Side-chain substitutions in a minibinder against a DUF669 domain-containing protein

An exposed β-strand poses a particular chemical problem. Its backbone offers hydrogen bonds to almost any strand that lies alongside it, so a binder must get its specificity from the side chains around that pairing. On this DUF669 domain-containing protein, those form a mixed surface of charged, polar and aromatic groups. All structures and binding effects described here were predicted from modelled interfaces, and none was measured.

Target sequence: MSNYNQQQEREFNWDDTITKDGTDFVVLPDGDYSFTVTKFDRARFAGSAKMPACNQAKLELTVHSPVHGDVVVFHNLFLHSKTEGLISNFFSGIGLKKKGEPLQMNWNAIIGRTGKLKLEINRFTGKDGAERTNNQVKSFYAYDDIAPQGQQQQQQQQQQQYQQPGQQQQQAPFPGAGQQQGGGWAPGQF

Starting minibinder, 91 residues: NSMSRKQFAARLAELMAKISDKTFNQLPETIREQLVEFFNEYDADAINRTSDSITFEFENGSIDYDKDEKTAEIDGEVSNDALDALIEILQ

The predicted pose of the binder on its target:
Amino acid sequence: MSNYNQQQEREFNWDDTITKDGTDFVVLPDGDYSFTVTKFDRARFAGSAKMPACNQAKLELTVHSPVHGDVVVFHNLFLHSKTEGLISNFFSGIGLKKKGEPLQMNWNAIIGRTGKLKLEINRFTGKDGAERTNNQVKSFYAYDDIAPQGQQQQQQQQQQQYQQPGQQQQQAPFPGAGQQQGGGWAPGQF
Amino acid sequence: NSMSRKQFAARLAELMAKISDKTFNQLPETIREQLVEFFNEYDADAINRTSDSITFEFENGSIDYDKDEKTAEIDGEVSNDALDALIEILQ
Repeated sequence: MSNYNQQQEREFNWDDTITKDGTDFVVLPDGDYSFTVTKFDRARFAGSAKMPACNQAKLELTVHSPVHGDVVVFHNLFLHSKTEGLISNFFSGIGLKKKGEPLQMNWNAIIGRTGKLKLEINRFTGKDGAERTNNQVKSFYAYDDIAPQGQQQQQQQQQQQYQQPGQQQQQAPFPGAGQQQGGGWAPGQF
Repeated sequence: NSMSRKQFAARLAELMAKISDKTFNQLPETIREQLVEFFNEYDADAINRTSDSITFEFENGSIDYDKDEKTAEIDGEVSNDALDALIEILQ
């Protein structure tokens, strides 16, 4: 969870200069996008005709558009057996669940994880007759399905020669965590 | 009413297929006005439209139209009066 220790909140005087722009509400076109899980809250869903009451994971996904920049998309997961597959697809999409293997859910591990999703536009019209649009997640791509083609391209192993001669000592500090301990694959890089 | 849920769904699928390529704003004004009255009379919450579906949401139920299969499904509590009214609006 990030922290704003660099700048304290403050009251403005009437004649202060403001420099930050407001957040644009951008609706992205249907398509595939990389994303990062940027916020998670636990909540309780009260129930409806389609879904009994259950715990609810409220996610904020930052979707990365090369054209429009980062856009926040809200996504809910309902912790109920009727929607277990959707939960599994999410965890597979961020690289925490492997096909065919059970997963003990660890919601503390999801922030900062990346992946690829299919995004779509939903058009909503309510009692006032005004049509509104928003983005919603249509599906997550499984992390294993977007794994680098390097495992299928044997020549990638030969490219490791640039990894450096030698050695040094320690790690190269690249995504993949400190000390370069080999957990460096980041699905959102794809 | 003598229609079953399956008969209502089949009739609604026929009617929704005729408007499935339109957004709400692209519907004729009279149909839009009748749908707004319908939402208020029957406590329908919304119409949701995506590339492959149209859904009417009710407090305790829904009508889901699949654009690819051209079928409709009625889930939960949707009164026969609401179903009849919606059919009347869309025919």

In the starting model, the binder's first strand paired with the target through backbone hydrogen bonds, binder Ile47 to target Thr125 and binder Arg49 to target Arg123. The binder's second helix lay against target Gly126 and Lys127. Each mutant was made from the incumbent, the best design so far, and compared with it. Substitutions always refer to the binder.

Mutant 1. N40E+A46M+I47N changed Asn40 in the second helix, which hydrogen-bonded to the backbone of target Lys127, and two first-strand residues: Ala46, resting on target Phe124, and Ile47, paired with target Thr125. The modelled interaction became far weaker, and no reliable binding arrangement emerged. Asparagine favors strands less than isoleucine does and may have unsettled the pairing, but the three effects could not be separated.

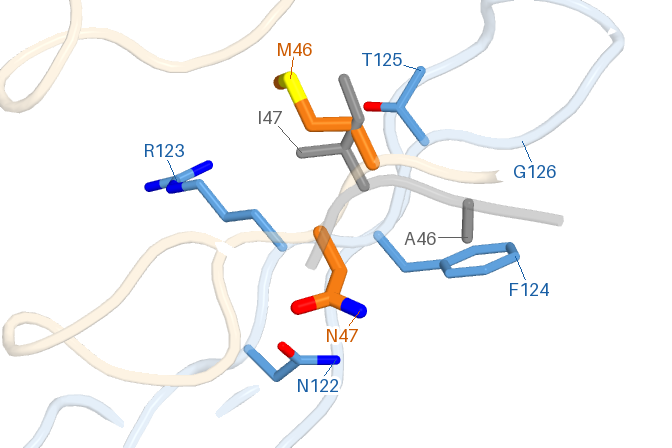
A46M+I47N laid onto the earlier pose near target Arg123, Phe124 and Thr125, with old side chains gray, new ones orange and target residues blue. Here and below, any dashes link polar atoms that lie close in one sampled model; some don't hold up in repeat predictions, and the text doesn't count them.

Mutant 2. N48R+D52S+N60I replaced strand residue Asn48, hydrogen-bonded to target Asn122, and two loop residues. Asp52 formed a salt bridge with target Lys138 but sat near the like-charged Glu120, while Asn60 grazed target Ala49. The predicted interaction was essentially unchanged. Arg48 lay against target Phe124 as binder Ala46 lost that contact, Ser52 hydrogen-bonded to target Lys138, and Ile60 stayed peripheral. Gains and losses may have cancelled.

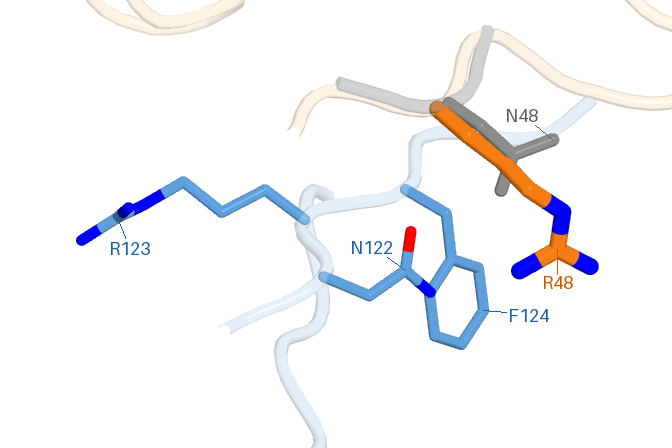
N48R beside target Asn122, Arg123 and Phe124.

Mutant 3. A44R lengthened a loop residue that only brushed target Lys127. This weakened the modelled interaction. Arg44 still hardly reached the lysine, although binder Asn40 and Ala46 picked up some packing. The contacts gave no clear cause, but an unpaired positive charge near a lysine could have been unfavorable.

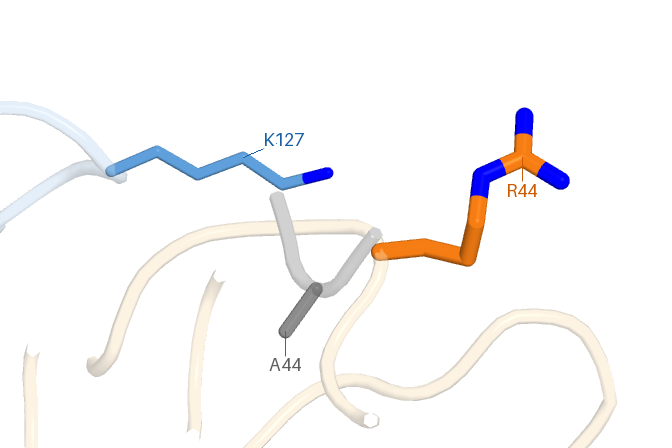
A44R near target Lys127.

Mutant 4. F39L+A46Y+N48R altered helix residue Phe39, which lay against target Gly126 and Lys127, along with Ala46 on target Phe124 and Asn48 on target Asn122. The modelled interaction grew stronger, and this mutant became the incumbent. Leu39, Tyr46 and Arg48 kept the same partners, and binder Asn40 added packing against target Lys127. Longer side chains may have covered the target strand better, though no single substitution could be credited.

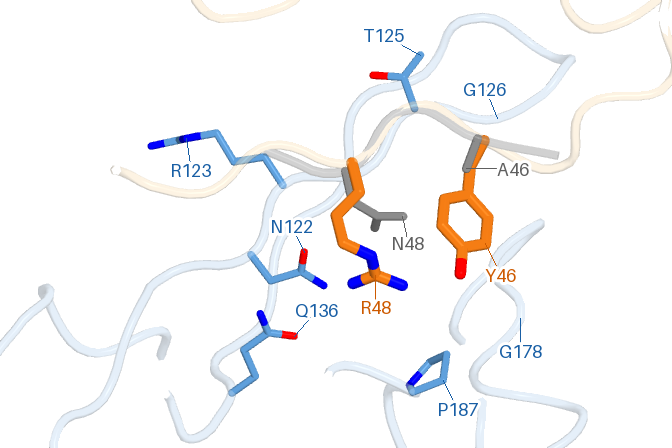
A46Y+N48R near target Asn122, Arg123, Thr125 and Gly126, with the old binder laid onto the new pose.

Mutant 5. Y46K exchanged the aromatic ring resting on target Phe124 for a flexible, charged chain. The predicted interaction held steady, and Tyr46 was retained. Lys46 also lay against Phe124, presumably through its methylene groups, so an aromatic ring did not appear necessary here.

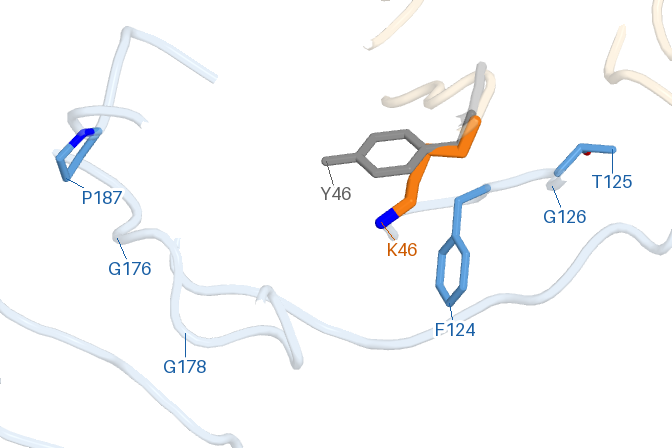
Y46K beside target Phe124, Thr125 and Gly126.

Mutant 6. F24L+V36A+I47V shrank three hydrophobic residues. Loop residue Phe24 touched target Thr125 and made a backbone hydrogen bond to target Glu131, helix residue Val36 skimmed target Lys127 and Gly129, and Ile47 paired with target Thr125. A much weaker modelled interaction resulted, with no dependable pose. Valine suits strands well, so lost bulk supporting the binding face was a plausible cause, although its location remained unresolved.

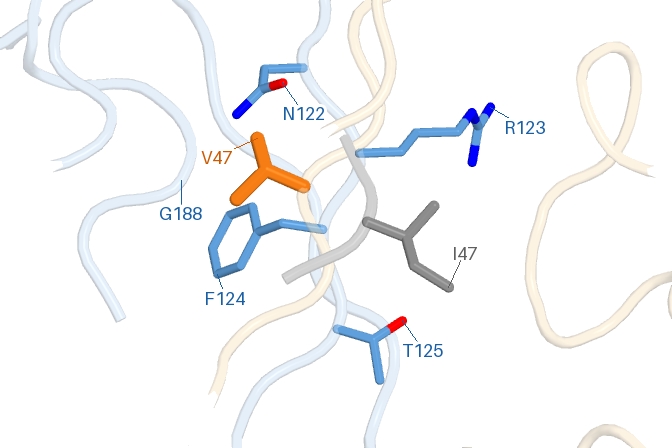
I47V near target Arg123, Phe124 and Thr125.

Mutant 7. V36L+Y46W+S51E enlarged Val36 at the fringe of target Lys127 and Gly129, Tyr46 on target Phe124, and loop residue Ser51, which hydrogen-bonded to target Asp30. The predicted interaction weakened sharply. The mutant could not be placed with confidence, leaving no contacts to interpret. Glutamate near target Asp30 might have been repelled, or either larger hydrophobic residue might have crowded its neighbors.

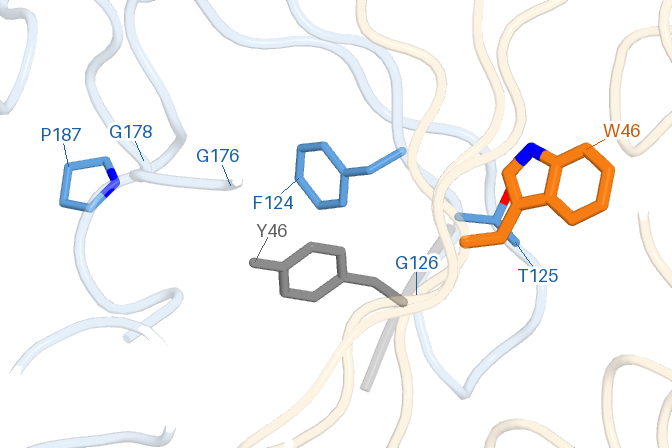
Y46W beside target Phe124, Thr125 and Gly126.

Mutant 8. N40H put a ring in place of the helix amide that touched target Lys127 and hydrogen-bonded to its backbone. The modelled interaction stayed about level, so the incumbent stood. His40 reproduced both contacts, consistent with histidine's ability to donate a hydrogen bond much as asparagine does.

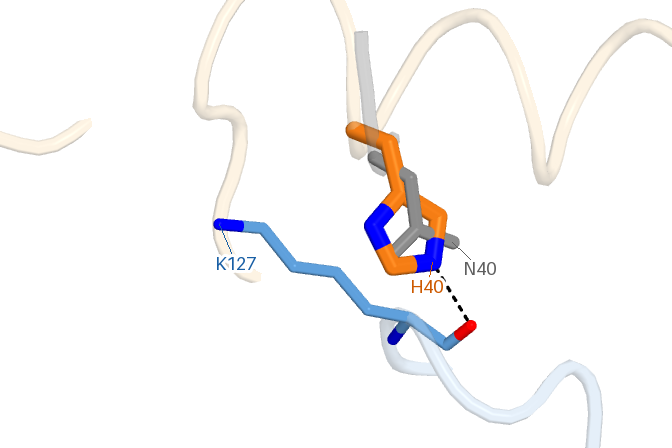
N40H beside target Lys127.

Mutant 9. N40K gave the same partner of target Lys127 a positive charge. Again there was little change in the predicted interaction. Lys40 kept the packing but lost the hydrogen bond, suggesting that this bond contributed little overall.

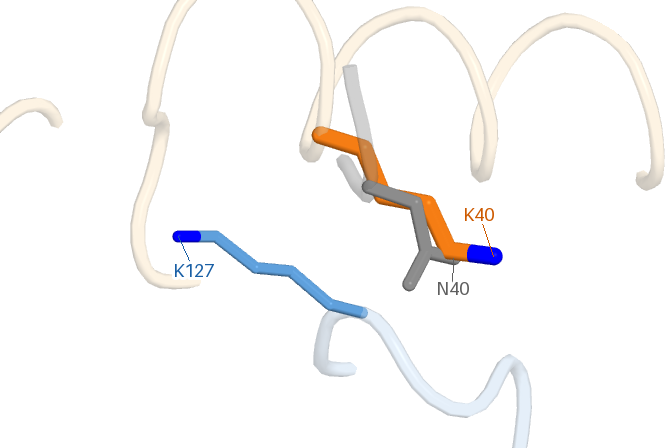
N40K beside target Lys127.

Mutant 10. D75E extended an acid on the fourth strand that made only glancing contact with target Lys50. The modelled interaction was neither stronger nor weaker. Glu75 found no persistent partner on the target, so extra reach alone did not produce a salt bridge.

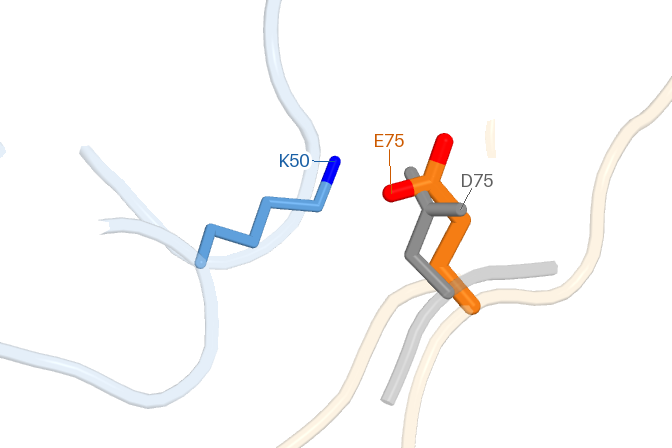
D75E near target Lys50.

Mutant 11. A44R+Y46I+D52L changed Ala44 at the edge of target Lys127, Tyr46 on target Phe124, and Asp52 between target Glu120 and Lys138. The modelled interaction came out far weaker. Arg44 remained marginal, Ile46 still touched Phe124, and Leu52 lay against Lys138 without a salt bridge. A44R had already been unfavorable alone in the starting design, and placing leucine among charged groups may have added to the cost.

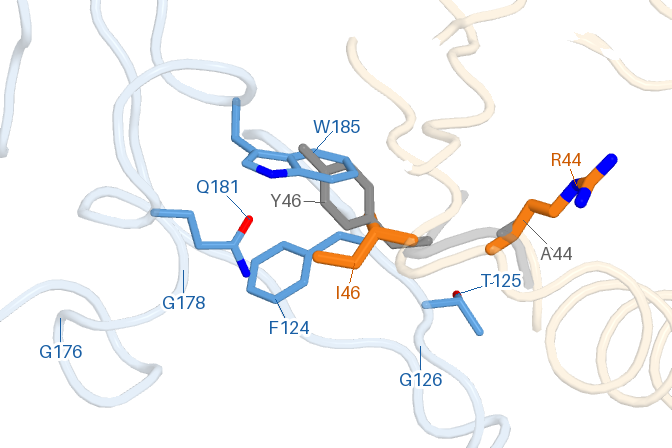
A44R+Y46I near target Phe124, Thr125 and Gly126.

Mutant 12. N40D turned the amide bonded to the backbone of target Lys127 into a carboxylate. This left the predicted interaction much as it was. Asp40 scarcely contacted the lysine despite their opposite charges. With histidine, lysine and aspartate all tolerated, position 40 seemed to make few chemical demands.

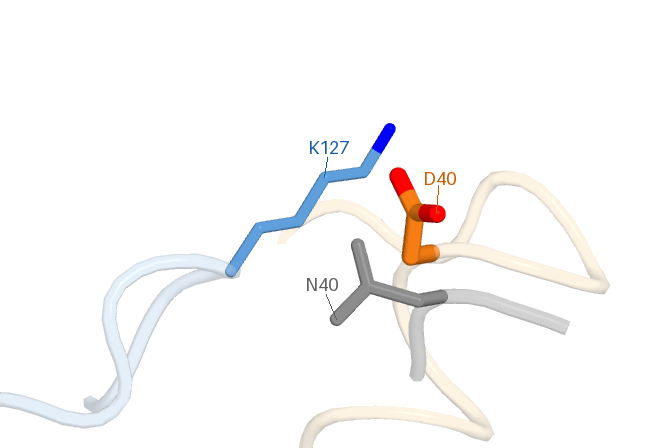
N40D near target Lys127.

Mutant 13. D43Y+S51V+D52Y replaced three polar loop residues: Asp43 and Asp52, salt-bridged to target Lys127 and Lys138 respectively, and Ser51, hydrogen-bonded to target Asp30. The modelled interaction got weaker. Tyr43 and Val51 made only faint contact, Tyr52 lay across target Glu120 and Lys138, and binder Thr23 left target Arg123. The new packing probably failed to repay the combined loss of polar bonds.

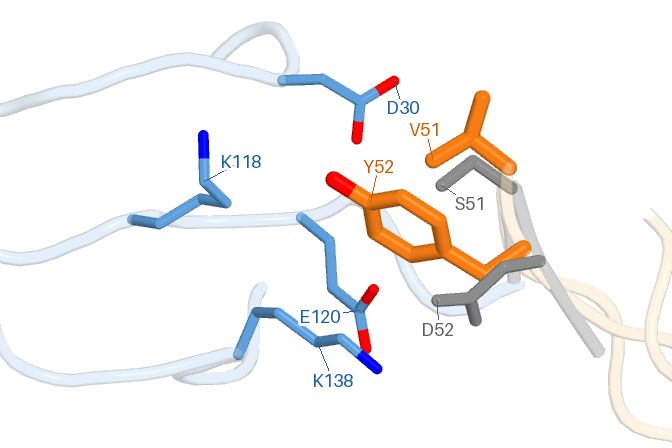
S51V+D52Y among target Asp30, Lys118, Glu120 and Lys138.

Mutant 14. F24E+A44D+D64S changed Phe24, which contacted target Thr125 and Glu131, Ala44 near target Lys127, and third-strand Asp64, which brushed target Lys50. The predicted interaction remained comparable, and the incumbent was kept. Glu24 and Asp44 hardly touched the target, and Ser64 had no lasting contact. The binder shifted, bringing its Arg32 and Val36 onto target Gly129, which may have compensated for losing the Phe24 contacts.

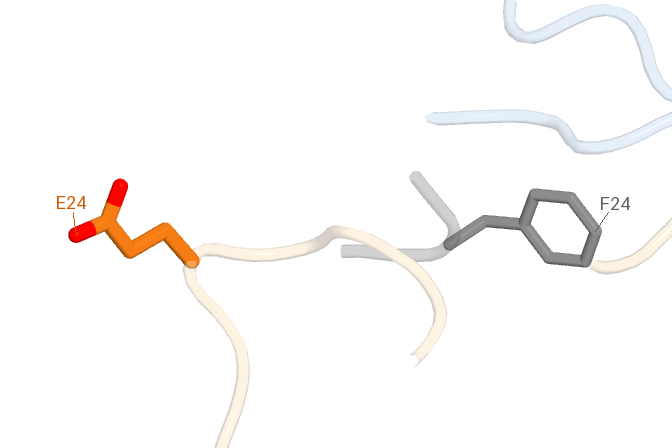
F24E, with the old binder laid onto the new pose and no target residue close enough to be drawn.

Mutant 15. D75F placed an aromatic ring where the fourth-strand aspartate had skimmed target Lys50. The modelled interaction strengthened, making this the new incumbent. Phe75 lay against Lys50, where a ring can cover the hydrocarbon stem and may attract the charged tip. That plausibly explained why it helped when glutamate had not. Distant contacts also changed and may have contributed: binder Ser51 left target Asp30 to hydrogen-bond with target Glu120 and Lys138, while binder Asp52 lost its salt bridge.

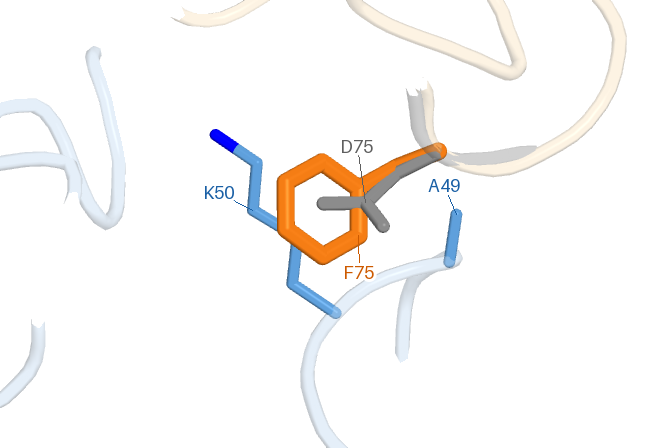
D75F beside target Ala49 and Lys50, with the old binder laid onto the new pose.

Mutant 16. F24L+D45G+S51R altered Phe24 on target Thr125, first-strand Asp45 at the margin of target Gly126 and Lys127, and Ser51, now bonded to target Glu120 and Lys138. The predicted interaction was much weaker. The pose shifted, with Leu24 still on Thr125, Gly45 barely in contact, and Arg51 forming a salt bridge with target Asp30. Losing the serine's bonds, or loosening the strand with glycine, may have outweighed that new charge pair.

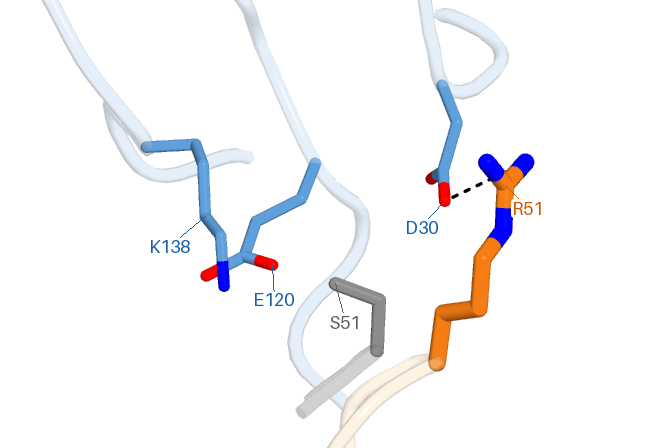
S51R near target Asp30, Glu120 and Lys138.

The best design was mutant 15, carrying F39L+A46Y+N48R+D75F. Its interface was modelled with confidence, and its predicted interaction was far stronger than that of the starting design.

Final minibinder: NSMSRKQFAARLAELMAKISDKTFNQLPETIREQLVEFLNEYDADYIRRTSDSITFEFENGSIDYDKDEKTAEIFGEVSNDALDALIEILQ

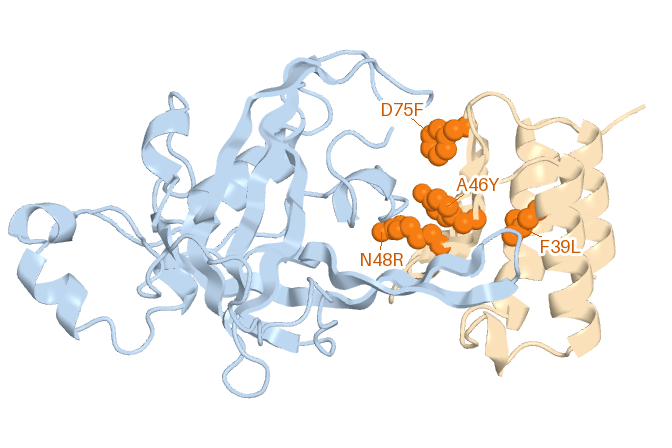
The final complex, with the target pale blue, the binder pale orange and side chains that differ from the start shown as orange spheres.

The predictions favored an intact strand pairing, with binder Ile47 and Arg49 bonded to the backbone of target Thr125 and Arg123. Beside it, they favored side chains long enough to cover target Phe124: tyrosine or lysine at binder position 46, and arginine at 48, which also hydrogen-bonded to target Asn122. Target Lys127 was met by hydrophobic Leu39, acidic Asp43 and a permissive polar position 40. Target Lys50 was best served by aromatic Phe75, with a salt bridge from binder Asp64 alongside, and the small hydroxyl side chain of binder Ser51 suited target Glu120 and Lys138.

The clearest thing to avoid was arginine at binder position 44. The predictions also disfavored combinations that trimmed Ile47, put glycine in the first strand, enlarged Ser51 or placed bulky hydrophobic residues at position 52, although none of those changes was tested alone.